A cysteine on a short helix, flanked by a glutamine and a histidine, marked the chosen site on the target, a bacterial thiosulfate dehydrogenase. The starting design was a helical minibinder of 82 residues.

Target sequence: MKPGIWLLLAGLAATPAYSDEFTEEDLKRWQAEYMKVMQKGEKLFHSTLGTNQVSCDQCHPNGANTHPETYPKFQKQLGKVATLREMINWCLQNPLEGKPLPLDSDEMIALEAYIVWERRGVPLAPGKH

Starting binder: SIFARLLEVAKKSPKAFIIGFDMNIIDEFYEEVLESGESSEESFKKFFEEKREENPEAFELYEEYVPDASYSSLFKEFKEQY

All structures and binding effects reported here were computed, and however plausible, none was measured. The binder's first helix lay along target residues Gln53 to Pro61, while its second ran from the target's Trp90, Asn94 and Pro95 towards Asn65 and His67. Each mutant carried a substitution in the binder and was compared with the reference, the best design up to that point.

## Glutamate 31 to aspartate

The p.Glu31Asp substitution seemed to hurt predicted binding. Glu31, on the second helix, had grazed the target's His67. The shorter aspartate made no lasting contact, and the binder's Asp27 lost its hydrogen bond to that histidine, which may explain the decline.

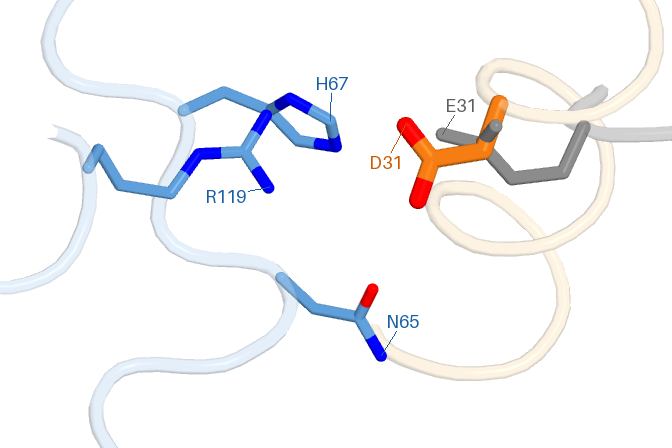
The p.Glu31Asp substitution near target Asn65, His67 and Arg119, with the old side chain gray, the new one orange and target residues blue. Dashes in these pictures mark polar contacts in a single prediction; the discussion ignores those that don't recur across predictions.

## Glutamate 28 to methionine

With p.Glu28Met, computed affinity roughly matched that of the reference. Neither side chain engaged the target steadily from this second-helix position, so the added hydrophobic surface presumably had nothing to cover.

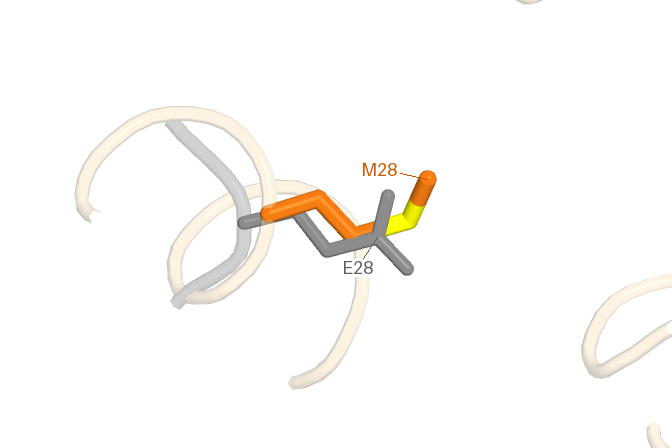
The p.Glu28Met substitution, with no target residue near enough to be drawn.

## Isoleucine 2 to valine

Carrying p.Ile2Val, the binder was predicted to rank below the reference. At the start of the first helix, valine still rested on the target's Cys59 and Pro61, as isoleucine had, but the binder's Met23 left target His60. The smaller side chain may have filled the space less well, although the contacts did not establish this.

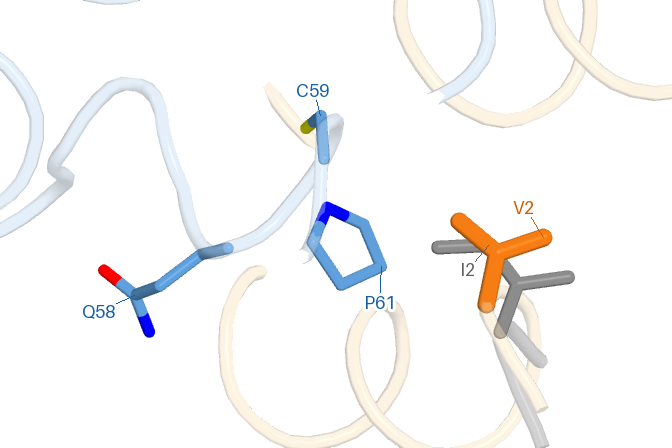
The p.Ile2Val substitution beside target Gln58, Cys59 and Pro61.

## Lysine 12 to glutamine

The p.Lys12Gln mutant gave a loss of predicted affinity. From the end of the first helix, lysine had lain against target Gln53 and Val54 and donated a hydrogen bond to the Gln53 backbone. Glutamine, shorter and uncharged, kept only the packing on Gln53, and the binder's Met23 again parted from His60.

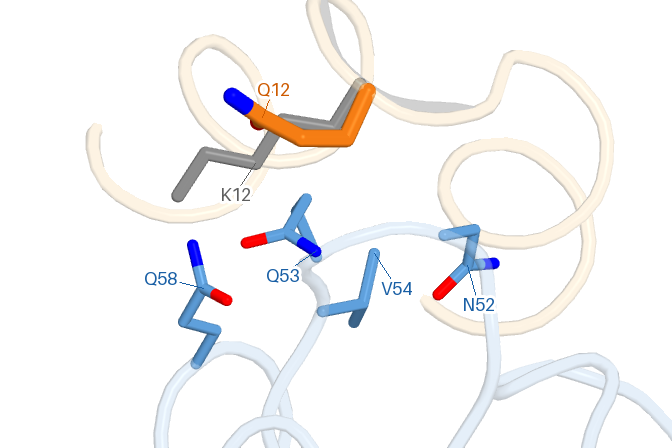
The p.Lys12Gln substitution with target Asn52, Gln53, Val54 and Gln58.

## Lysine 15 to serine

Introducing p.Lys15Ser decreased modelled affinity. Early in the second helix, lysine's packing on target Asn94 gave way to a serine hydrogen bond with Glu97. The binder's Lys12, Asn24 and Asp27 gained contacts, but its Ser13 lost a bond to Asn52, and Ala16 and Met23 came away from Val54 and His60. The new, mostly polar contacts apparently did not repay these losses.

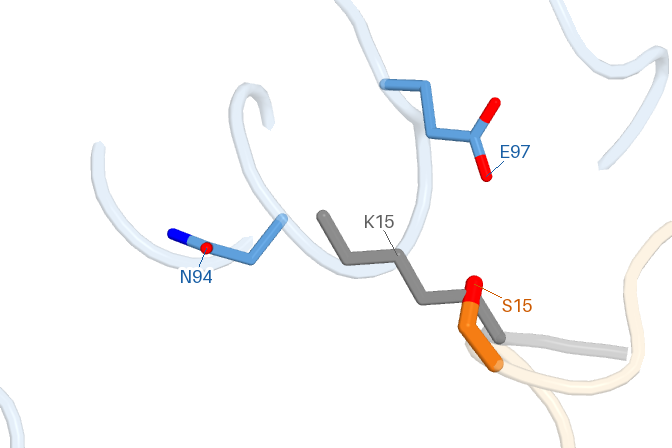
The p.Lys15Ser substitution beside target Asn94 and Glu97.

## Isoleucine 2 to arginine

The p.Ile2Arg substitution seemed to do little to predicted binding. Arginine gave up isoleucine's contact with target Cys59, but stayed on Pro61 and reached Asn65 with a hydrogen bond. Its length and polar tip perhaps provided a compensation unavailable to valine.

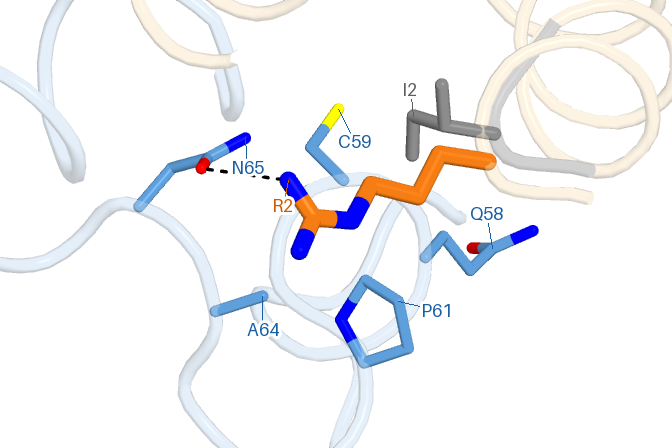
The p.Ile2Arg substitution with target Gln58, Cys59, Pro61, Ala64 and Asn65.

## Lysine 12 to histidine

With p.Lys12His, computed affinity stayed close to that of the reference. Like glutamine, histidine retained only the packing on target Gln53, so the loss of lysine's other contacts could not alone explain the glutamine result. Here the binder's Asp27 also settled against His67, possibly offsetting the cost.

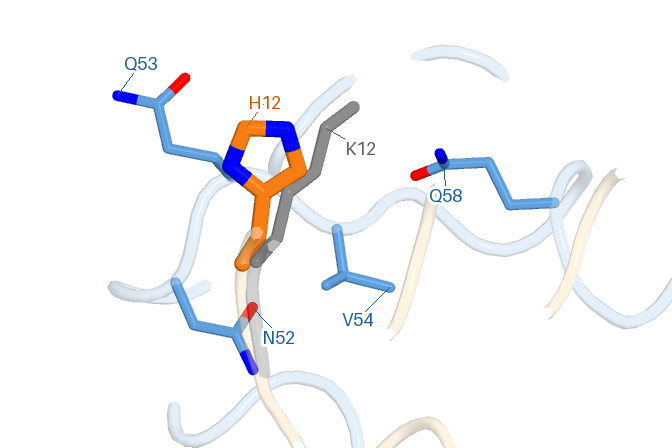
The p.Lys12His substitution with target Asn52, Gln53, Val54 and Gln58.

## Tyrosine 30 to phenylalanine

The p.Tyr30Phe mutant was predicted to rank alongside the reference. This second-helix tyrosine had only brushed the target's His129, and phenylalanine had no persistent partner. The hydroxyl therefore appeared to contribute little.

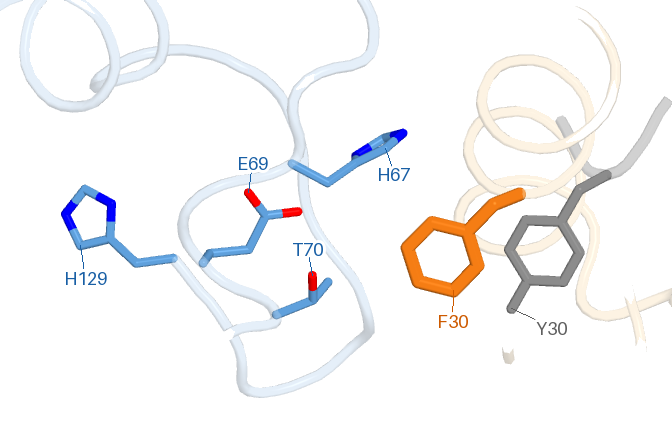
The p.Tyr30Phe substitution near target His67, Glu69, Thr70 and His129.

## Serine 13 to tryptophan

For p.Ser13Trp, the prediction was a large loss of affinity. In the loop between the first two helices, serine had nestled against target Asn52 and hydrogen-bonded to both Asn52 and Glu97. The mutant could not be placed reliably on the target, suggesting that this polar niche had no room for an indole ring.

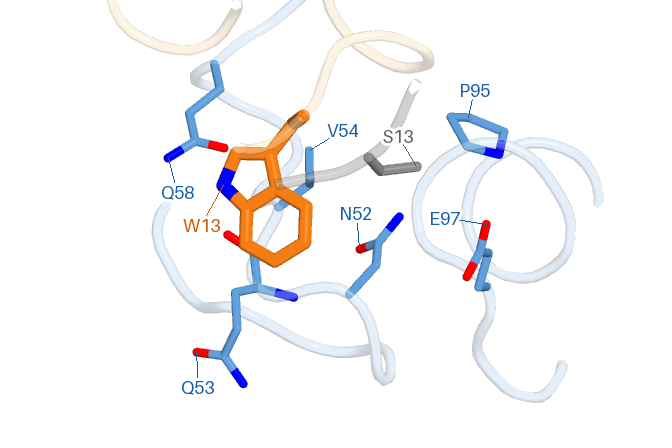
The p.Ser13Trp substitution among target Asn52, Gln53, Val54, Gln58, Pro95 and Glu97.

## Alanine 16 to lysine

Introducing p.Ala16Lys sharply decreased expected affinity. The alanine methyl group, on the second helix, had sat against target Val54 and Pro95. No dependable binding arrangement emerged with lysine, probably because a long, charged side chain did not suit so close and nonpolar a contact.

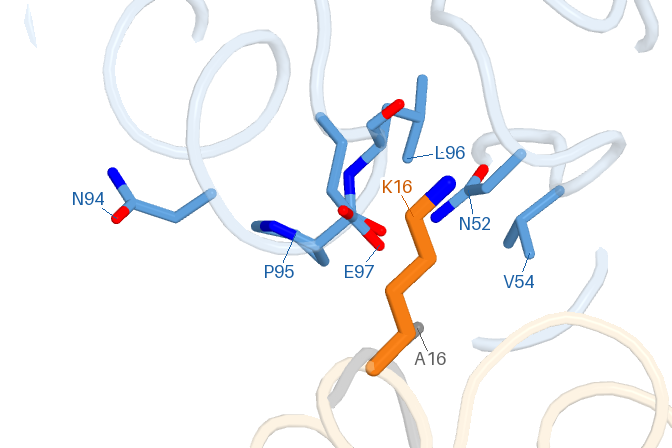
The p.Ala16Lys mutant laid onto the earlier design's pose, with target Asn52, Val54, Asn94, Pro95, Leu96 and Glu97.

## Valine 9 to tyrosine

The p.Val9Tyr substitution seemed to hurt predicted binding severely. Valine, on the first helix, had packed against target Val54 and Gln58. Tyrosine kept these partners and added Cys59, but the binder's Ile2 lost Cys59 and its Lys12 lost Val54. The ring may have wedged the helix away from the surface.

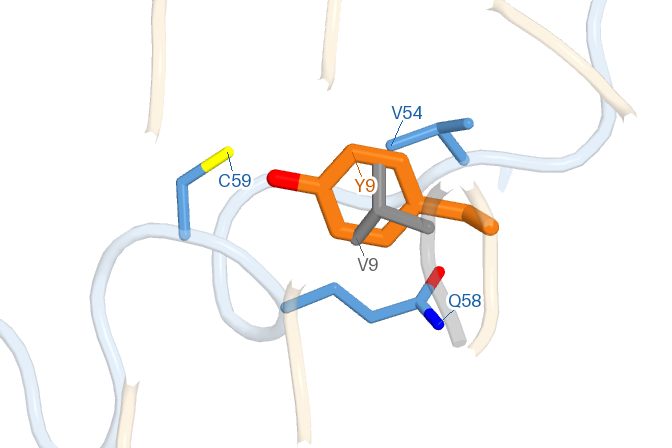
The p.Val9Tyr substitution against target Val54, Gln58 and Cys59.

## Valine 9 to leucine

With p.Val9Leu, computed affinity fell relative to the reference, though less than with tyrosine. Leucine met the same target residues as valine, Val54 and Gln58, so the contacts offered no explanation. Together, the two mutants suggested a growing penalty for bulk at this position.

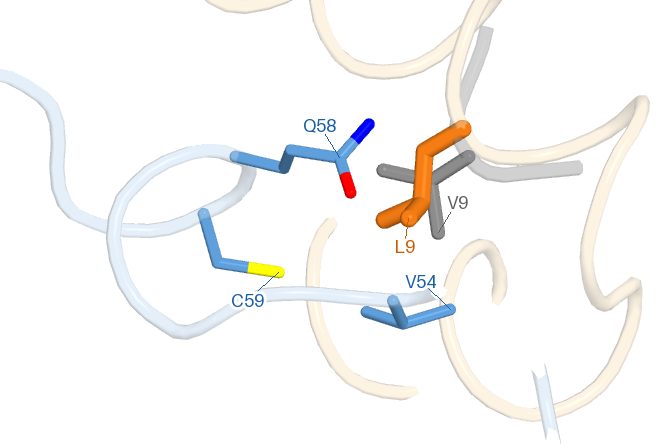
The p.Val9Leu substitution against target Val54, Gln58 and Cys59.

## Arginine 5 to glutamate

Bearing p.Arg5Glu, the binder was predicted to rank level with the reference. This first-helix arginine had rested on target Pro61, whereas glutamate merely skimmed Gln58. The binder's Ile2 and Lys15 lost contact with Cys59 and Asn94, its Met23 switched from His60 to Trp90, and its Asn24 and Tyr30 bonded to the backbone of Cys59 and His129, respectively. These shifts apparently cancelled out.

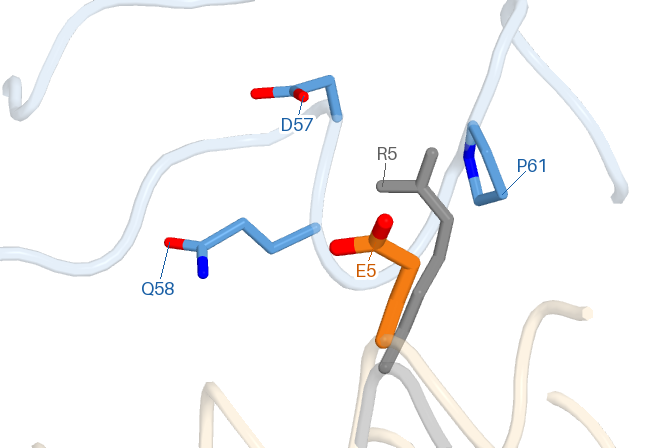
The p.Arg5Glu substitution near target Asp57, Gln58 and Pro61.

## Asparagine 24 to tyrosine

The p.Asn24Tyr mutant showed approximate parity in predicted affinity. On the second helix, a hydrogen bond to target Asn65 became a glancing touch. The binder's Met23 and Asp27 also lost their hold on His60, Asn65 and His67, while only Arg5 gained a partner, Gln58. Why these losses cost so little was unclear.

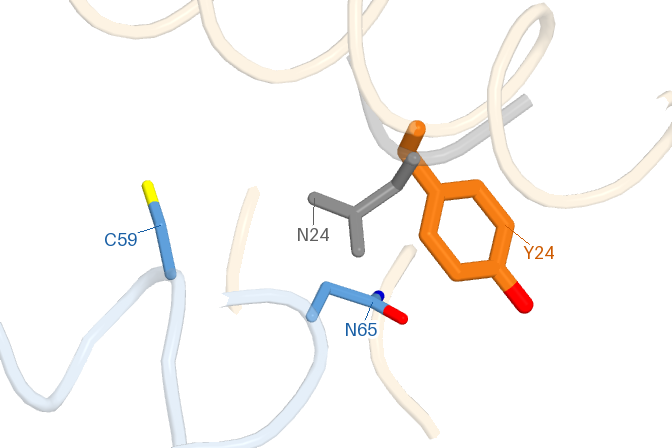
The p.Asn24Tyr substitution beside target Cys59 and Asn65.

## Methionine 23 to serine

Introducing p.Met23Ser increased modelled affinity, and this mutant became the reference. Methionine, midway along the second helix, had leaned on target His60, a contact that several earlier mutants had lost. Serine instead hydrogen-bonded to Asn65. A small hydroxyl side chain may have suited this polar stretch better than a long, flexible hydrophobic one.

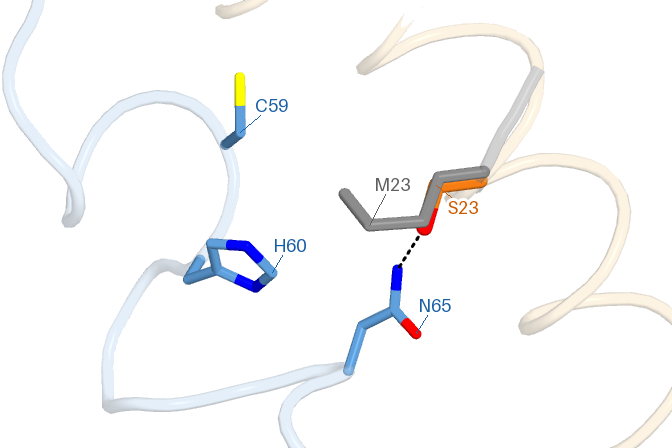
The p.Met23Ser substitution with target Cys59, His60 and Asn65.

## Aspartate 27 to glycine

The p.Asp27Gly substitution, added to p.Met23Ser, seemed to help predicted binding and was also retained. One helical turn beyond Ser23, aspartate had packed on target Asn65 and hydrogen-bonded to His67; glycine bonded to His67 through its backbone. The binder's Leu6 and Val9 replaced Ile2 on Cys59, Asn24 replaced Ser23 as the partner of Asn65, and Ser13 lost its bond to Glu97. Glycine usually destabilises helices, but removing the side chain may have allowed a closer approach.

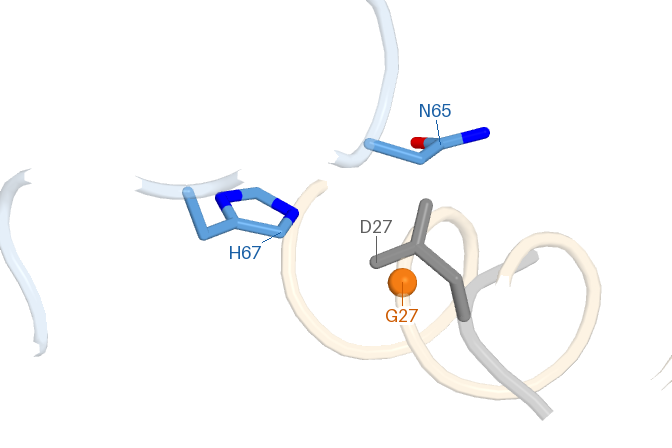
The p.Asp27Gly substitution beside target Asn65 and His67.

## What the predictions favored

The best design combined p.Met23Ser and p.Asp27Gly. It was predicted to bind far better than the starting design, through a confidently modelled interface.

Final binder: SIFARLLEVAKKSPKAFIIGFDSNIIGEFYEEVLESGESSEESFKKFFEEKREENPEAFELYEEYVPDASYSSLFKEFKEQY

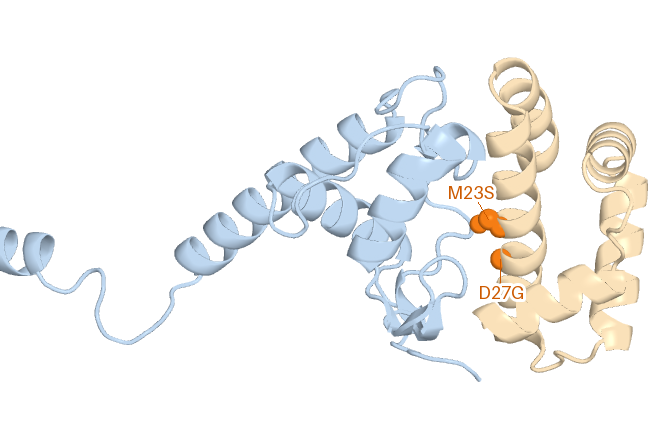
The whole final complex, with the target pale blue, the binder pale orange and the side chains that differ from the start as orange spheres.

The predictions favored compact side chains at the heart of the interface: the binder's Val9 against target Val54, Gln58 and Cys59, Ser13 beside Asn52, and Ala16 against Val54 and Pro95. Alongside them, the binder's Leu6 covered Cys59 and its Ile19 covered Trp90, Asn94 and Pro95, although neither was varied. Longer side chains suited the margins, with isoleucine or arginine at position 2, lysine or histidine at 12, lysine at 15, and glutamate at 31, which finally formed a salt bridge with target Arg119. The binder's C-terminal residues added untested contacts, including a salt bridge from Glu80 to target Lys76.

Facing the target's Asn65 and His67, the predictions favored serine at binder position 23 and glycine at 27. Small size may have mattered most, since Ser23 ended without a steady contact of its own. Positions 5, 24, 28 and 30 tolerated the substitutions tried, though only before these two changes. The predictions argued against shortening residues 2, 15 or 31, against glutamine at 12 and, most strongly, against bulk at 9, 13 or 16.